# A nanobody against an alphaproteobacterial response regulator

The surface this nanobody covers, on a response regulator from Alphaproteobacteria, is formed mainly by two helices that mix acidic side chains with hydrophobic ones. All structures and binding effects described here come from models, and none should be taken as an experimental result.

Target sequence: MAGQTAPPLRLQNVRVLLVEDESLIGMLLELAFVEAGATVIGPLSQLEDAVLAAQEDSFDVAVLDVDLNGKDAYPAADVLEDRGIPFVFHTGHGTKRELRASYPTAPVIKKPTPPEEIITQLAKLV

Starting nanobody: EVQLVESGGGVVQPGGSLRLSCVASRIAVSIHGMAWYRQTPGNQRDWLATITRKGYILYADSVKGRFTVSRDNAKNTVYLQMNSLRPEDTALYYCRDLKDDYWGQGTLVTVSS

Predicted structure:
């Protein structure tokens, strides 16, 4: 009888879309999510790639950087909202008021935040 | 049941124009994201354009500058205006409701040289 003594990993079998334009941050989050049991789509650094993935790929939850090389990630957020896929914003600046007005159900996680805290938020959404 | 019905396809010369329509029933195009795709036999559907619920519009590079998506909420219709058509645009064209993932039956566009 295999498997009955260990709990599943916190993101076991969770498919995560990761949108992040800073390569070191993207790599660290990807590694942390995979270690937590997730399959990661990304990190995607370009808005156009993020929108395409948001509408075409199969996944359960997303993490969106608000600023993608000087472009706002809102078109990708709008596609996720249109599809009913939960997501969190992962942002470096105090844009919370604007994000709450436009996307009231999406948690906003400020940079820097330990990956474990992001994983906790993702696990609550799935 | 939701239905999406594409129309406006036909045969056109290279360089010509066509306007495709996607009429929706049982959903309001004003509150759903809508997208256009095309497909050739034996291939996967290729994304062309999206108009989101909030009005953001995006195009695939292959059609940017030639195709325009728009929405008429009063007619519950999404349009794809296709200009400067090329033989490689020959395909079956579909609209898609992003929220509930419904697809139309497709309308055939043939661009013959």
């Amino acid at each position: 009888m295999a498997g009955q003594t260990a709990p599943p990993l916190r993101l076991q079998n969770v498919r995560v879309l990761l949108v992040e334009d800073e390569s070191l941050i993207g790599m660290l989050l990807e590694l942390a999510f995979v270690e937590a049991g997730a399959t990661v789509i990304g990190p995607l650094s370009q808005l156009e790639d993020a929108v395409l993935a948001a509408q075409e790929d199969s996944f359960d939850v997303a993490v969106l950087d608000v600023d993608l090389n000087g472009k706002d990630a809102y078109p990708a957020a709008d596609v996720l909202e249109d599809r009913g896929i939960p997501f969190v914003f992962h942002t470096g600046h105090g844009t919370k008021r604007e994000l709450r007005a436009s996307y009231p159900t999406a948690p906003v996680i400020k940079k820097p935040t330990p990956p474990e805290e992001i994983i906790t938020q993702l696990a609550k959404l799935v | 049941e939701v239905q999406l019905v594409e129309s406006g396809g036909g045969v056109v010369q290279p360089g010509g124009s066509l306007r495709l329509s996607c009429v929706a029933s049982r959903i309001a195009v004003s509150i759903h994201g809508m997208a256009w795709y095309r497909q050739t036999p034996g291939n996967q559907r290729d994304w062309l354009a999206t108009i989101t619920r909030k009005g953001y519009i995006l195009y695939a590079d292959s059609v940017k500058g030639r195709f325009t998506v728009s929405r008429d909420n009063a007619k519950n219709t999404v349009y794809l205006q296709m200009n400067s058509l090329r033989p490689e645009d020959t395909a079956l064209y579909y609209c898609r409701d992003l929220k509930d993932d419904y697809w139309g039956q497709g309308t055939l566009v043939t661009v013959s040289s």

Numbering runs sequentially along each chain. One target helix presents Glu48, Val51, Leu52, Gln55 and Glu56, and the other Pro75, Asp78, Val79, Glu81 and Asp82. Each variant is compared with the working design, the best one so far.

## CDR2 and its neighbors on the two helices

What does T52L do in CDR2? Predicted affinity rises, and the variant becomes the working design. The binder's Thr52 hydrogen-bonds to the target's Asp78, whereas leucine packs against Pro75 and Val79. Covering this nonpolar patch seems to be worth more than the hydrogen bond, though neighboring contacts shift too.

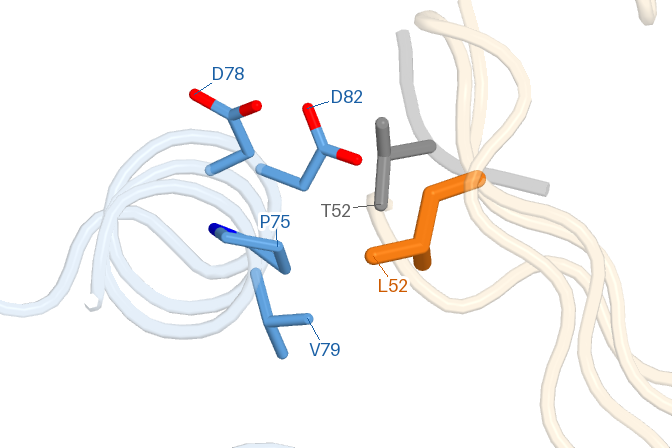
T52L beside target Pro75, Asp78, Val79 and Asp82, with the old side chain gray, the new one orange and target residues blue. Dashes in these pictures mark polar contacts in a single prediction; some don't hold up in repeat predictions, and the text doesn't count them.

How does I31E in CDR1 fare with K99R in CDR3? The pair ranks lower. Ile31 only grazes the target's Asp82, and glutamate finds no lasting partner. Arg99 keeps lysine's packing on Asp82 and adds a hydrogen bond to the target's Glu81 backbone. An acid near this acidic surface may be costly, but the two effects cannot be separated.

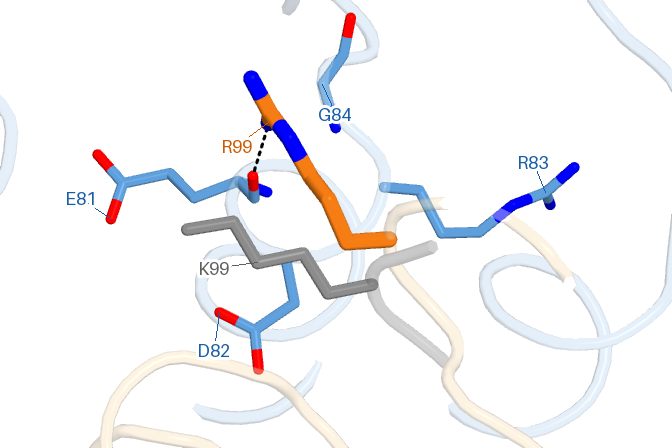
K99R with target Glu81, Asp82, Arg83 and Gly84.

What follows from L58F in CDR2? Predicted affinity falls sharply. Leu58 rests against the target's Glu48 and Val51, and with phenylalanine the nanobody has no reliable modelled position. A rigid ring may fit this spot poorly.

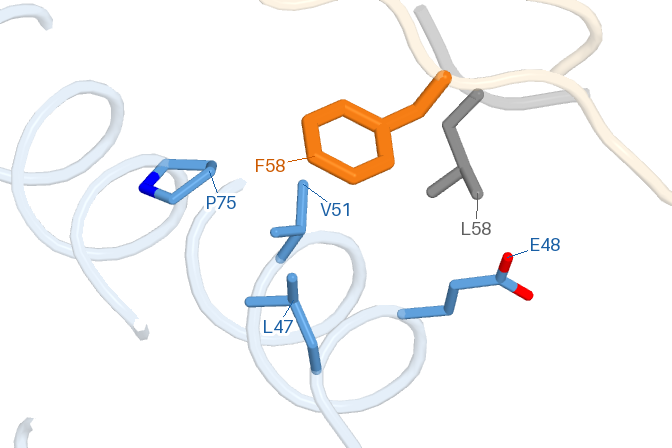
L58F with target Leu47, Glu48, Val51 and Pro75.

What about R53N together with R96T in CDR3? The predicted effect is strongly negative. The binder's Arg53 forms salt bridges with target Asp78, Glu81 and Asp82, and its Arg96 forms one with Glu56. Both charges go at once and no dependable pose remains, so neither mutation can be singled out.

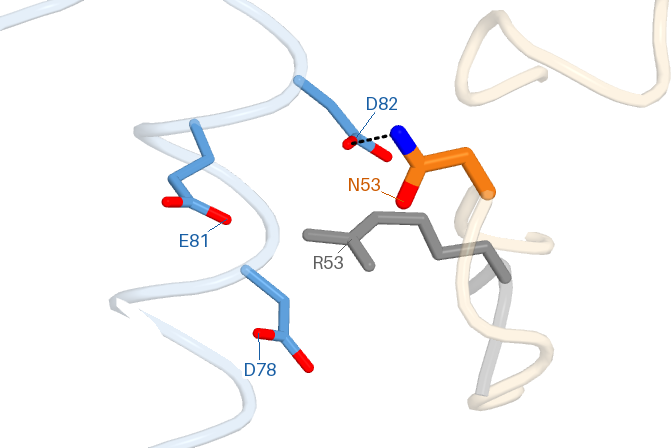
R53N with target Asp78, Glu81 and Asp82.

And R53Y on its own? It ranks about level, and the working design keeps arginine. Tyrosine gives up the salt bridges and merely brushes the target's Asp78 and Asp82. Those bridges apparently add little overall, perhaps because exposed charges are already well satisfied by water.

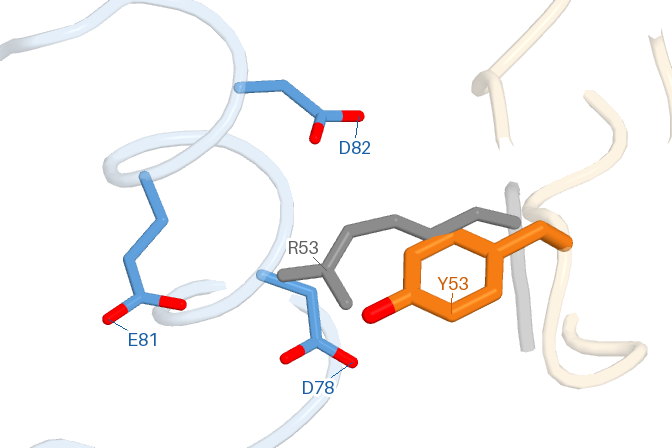
R53Y with target Asp78, Glu81 and Asp82.

How does L58Y compare? This variant ranks lower. Tyrosine keeps the contact with target Val51, reaches Val79 and hydrogen-bonds to Gln55, but leaves Glu48. The binder's Leu52 also slips off the target's Pro75, suggesting that the ring disturbs nearby packing.

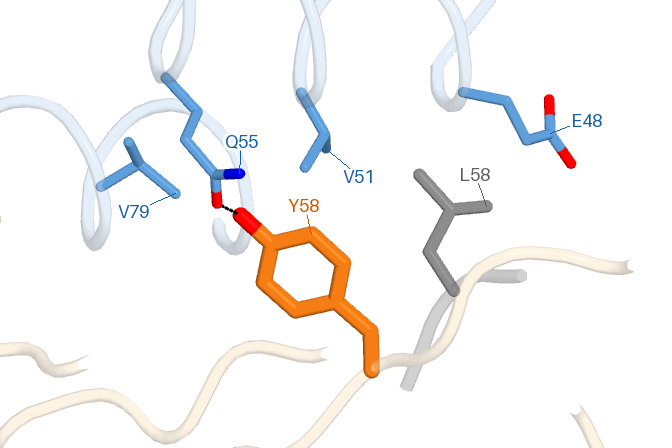
L58Y with target Glu48, Val51, Gln55 and Val79.

## Around the target's Asp82 and Gln55

What happens with K99W? Predicted affinity falls steeply. The binder's Lys99 lies against the target's Asp82, and the tryptophan variant cannot be placed with confidence. A flexible, positive side chain probably suits this acidic spot better than a broad, neutral ring.

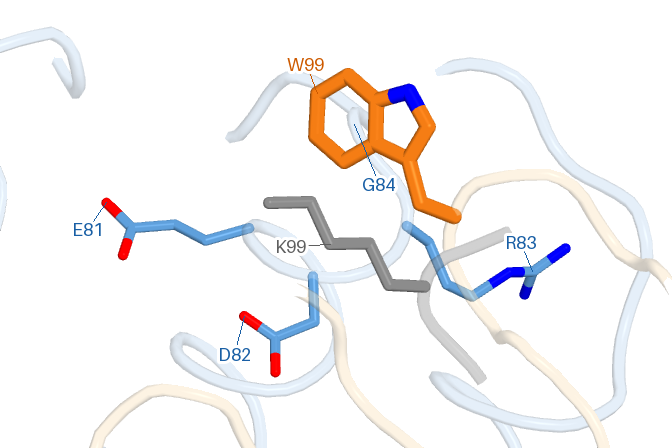
K99W with target Glu81, Asp82, Arg83 and Gly84.

What is the effect of G33R in CDR1? The design ranks far lower. Gly33 makes only faint contact with the target's Asp82, and arginine yields no trustworthy pose despite its complementary charge. There may be too little room, or the loop may need glycine's backbone freedom.

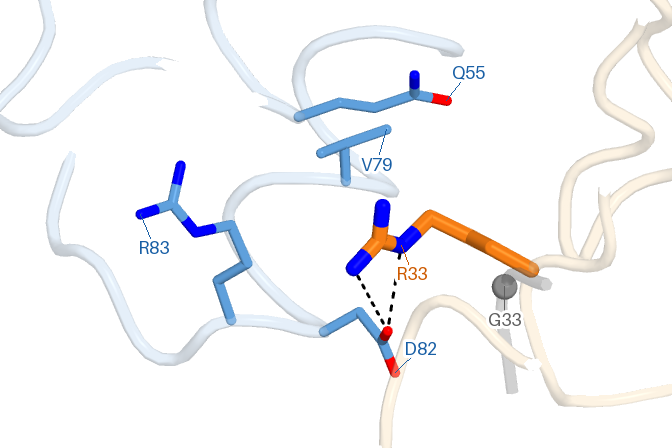
G33R with target Gln55, Val79, Asp82 and Arg83.

Where do R53K and K99Y leave the design? Together they have a large negative predicted effect. Both original residues touch the target's Asp82, and the variant's placement is uncertain. Trading Lys99 for a ring echoes K99W, but the shorter cation at 53 could also contribute.

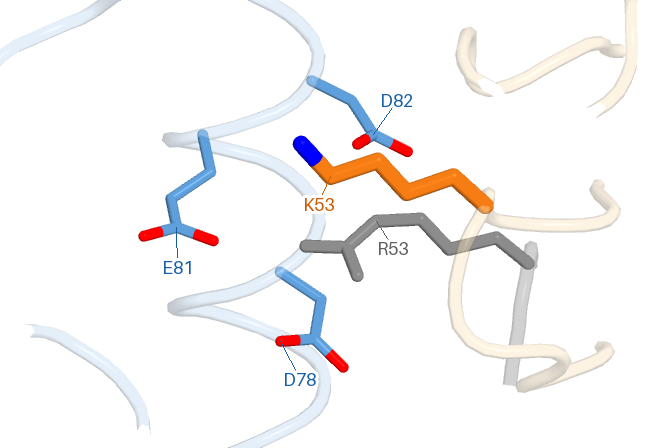
R53K with target Asp78, Glu81 and Asp82.

What if R53K is paired with G33F? The variant ranks much lower. Lysine preserves Arg53's charge while phenylalanine adds bulk near the target's Asp82, and no convincing complex emerges. Crowding at 33 is plausible, though neither mutation is tested alone.

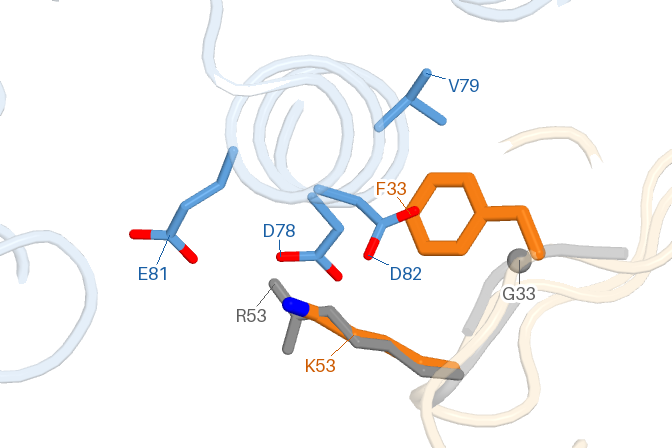
R53K and G33F with target Asp78, Val79, Glu81 and Asp82.

How do G33V and R53Y behave together? Predicted affinity falls a long way. Val33 packs against the target's Asp82 and Tyr53 against Asp78, while the binder's Tyr56 loses touch with Val51. Since R53Y alone is roughly neutral, suspicion rests on valine, by itself or in this combination.

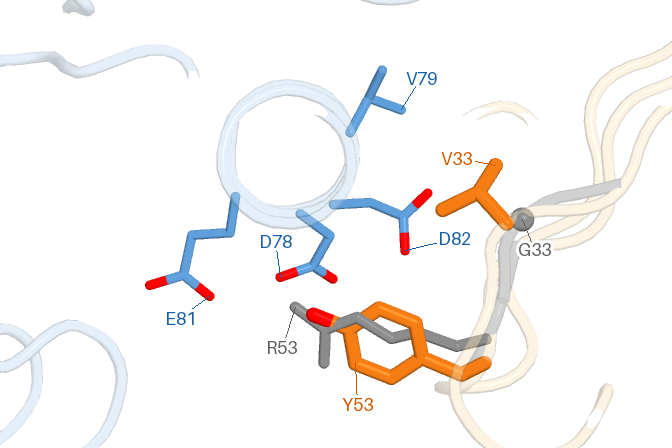
R53Y and G33V with target Asp78, Val79, Glu81 and Asp82.

What does L98E do in CDR3? Its predicted effect is heavily negative. Leu98 leans on the target's Gln55, and the glutamate variant has no well-defined pose. Swapping a nonpolar contact for a negative charge likely sits badly with so acidic a surface.

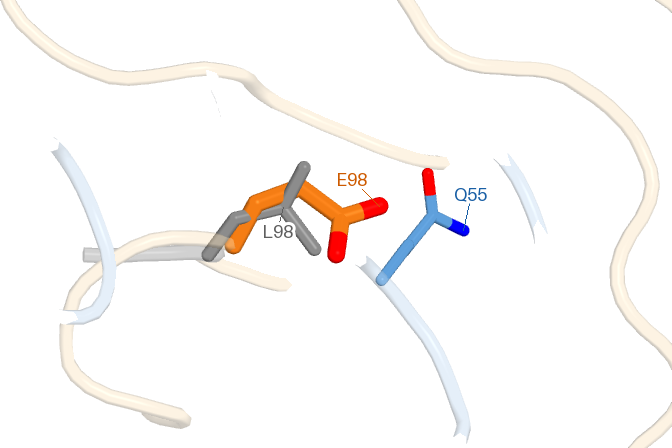
L98E, laid onto the earlier design's pose, with target Gln55.

And G33K? It ranks far below the working design. Glycine's light touch on the target's Asp82 gives way to an unresolved binding position. As with arginine, positive charge does not appear to make up for adding a side chain here.

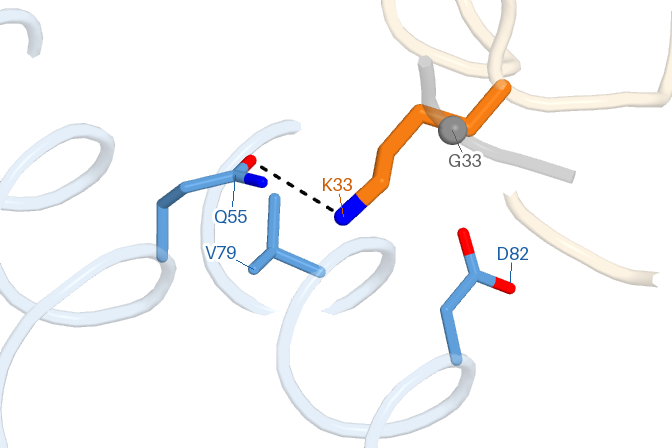
G33K with target Gln55, Val79 and Asp82.

## Charged side chains across the interface

What comes of K54R in CDR2 with K99R? Predicted affinity rises, and both mutations enter the working design. Arg54 retains lysine's packing and salt bridge with target Asp78 and adds a hydrogen bond to Tyr103. Arg99 adds a salt bridge to its packing on Asp82. Arginine's longer reach and extra hydrogen-bond donors may help at either site, but the credit belongs to the pair.

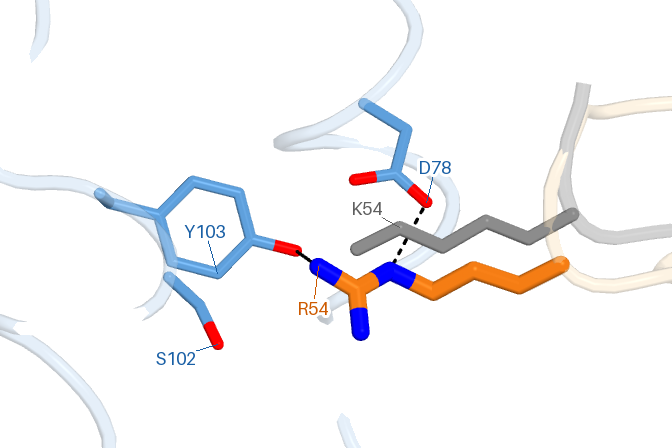
K54R with target Asp78, Ser102 and Tyr103.

How does L58K fare alongside R99N? The combination ranks much lower, with no credible pose. Lysine replaces the leucine packed on target Glu48 and Val51, while asparagine cannot form Arg99's salt bridge to Asp82. Either change could be responsible.

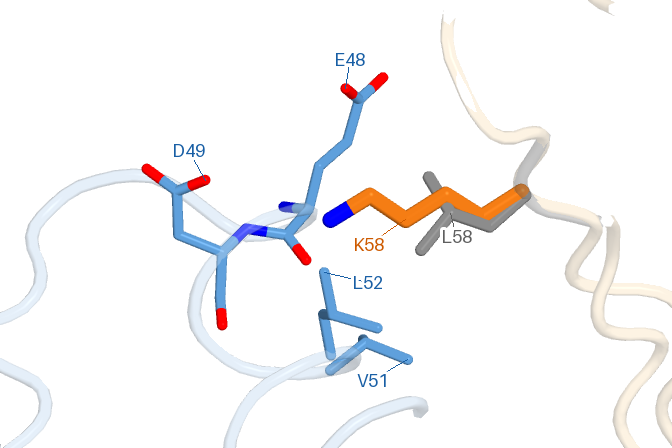
L58K, laid onto the earlier design's pose, with target Glu48, Asp49, Val51 and Leu52.

What does H32R do in CDR1? The predicted effect is positive, and the mutation is kept. Histidine and arginine both just skim the target's Asp82, so the contacts do not explain the gain. Longer-range attraction to the acidic surface is one possibility.

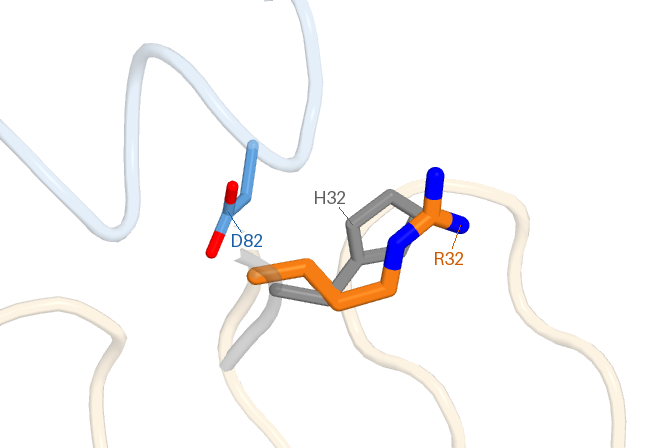
H32R with target Asp82.

## What this target wants

The best design carries H32R, T52L, K54R and K99R. It ranks far higher than the start, and its interface is predicted with confidence.

Final nanobody: EVQLVESGGGVVQPGGSLRLSCVASRIAVSIRGMAWYRQTPGNQRDWLATILRRGYILYADSVKGRFTVSRDNAKNTVYLQMNSLRPEDTALYYCRDLRDDYWGQGTLVTVSS

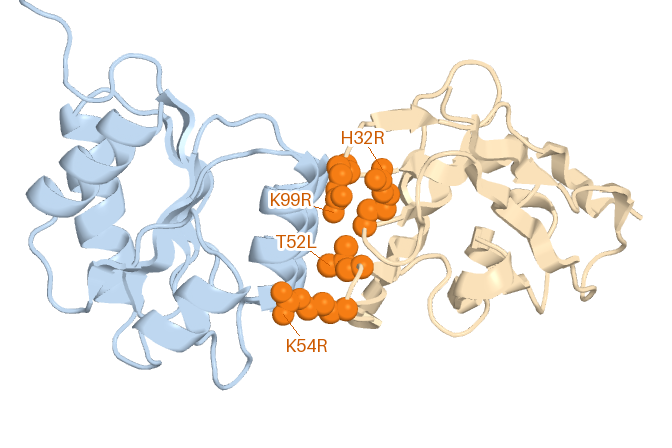
The final complex, with the target pale blue, the binder pale orange and side chains that differ from the start as orange spheres.

The predictions favor nonpolar packing bordered by positive charge. On the binder, that means leucine at 52 against target Pro75 and Val79, at 58 against Glu48 and Val51, and at 98 against Gln55. The binder's Tyr37, Trp47, Thr50 and Tyr56 also contact the target, but are never varied.

The preferred design sets binder arginines at 54, 96 and 99 against target Asp78, Glu56 and Asp82 respectively, although their individual contributions are not isolated. Arginine is also favored at 32, while 53 accepts tyrosine about as well as arginine.

The models argue for keeping binder Gly33, whose backbone hydrogen-bonds to the target's Asp82 in the final complex, since every variant with a side chain there ranks far lower. They also disfavor aromatic rings at binder positions 58 and 99, and glutamate at 98.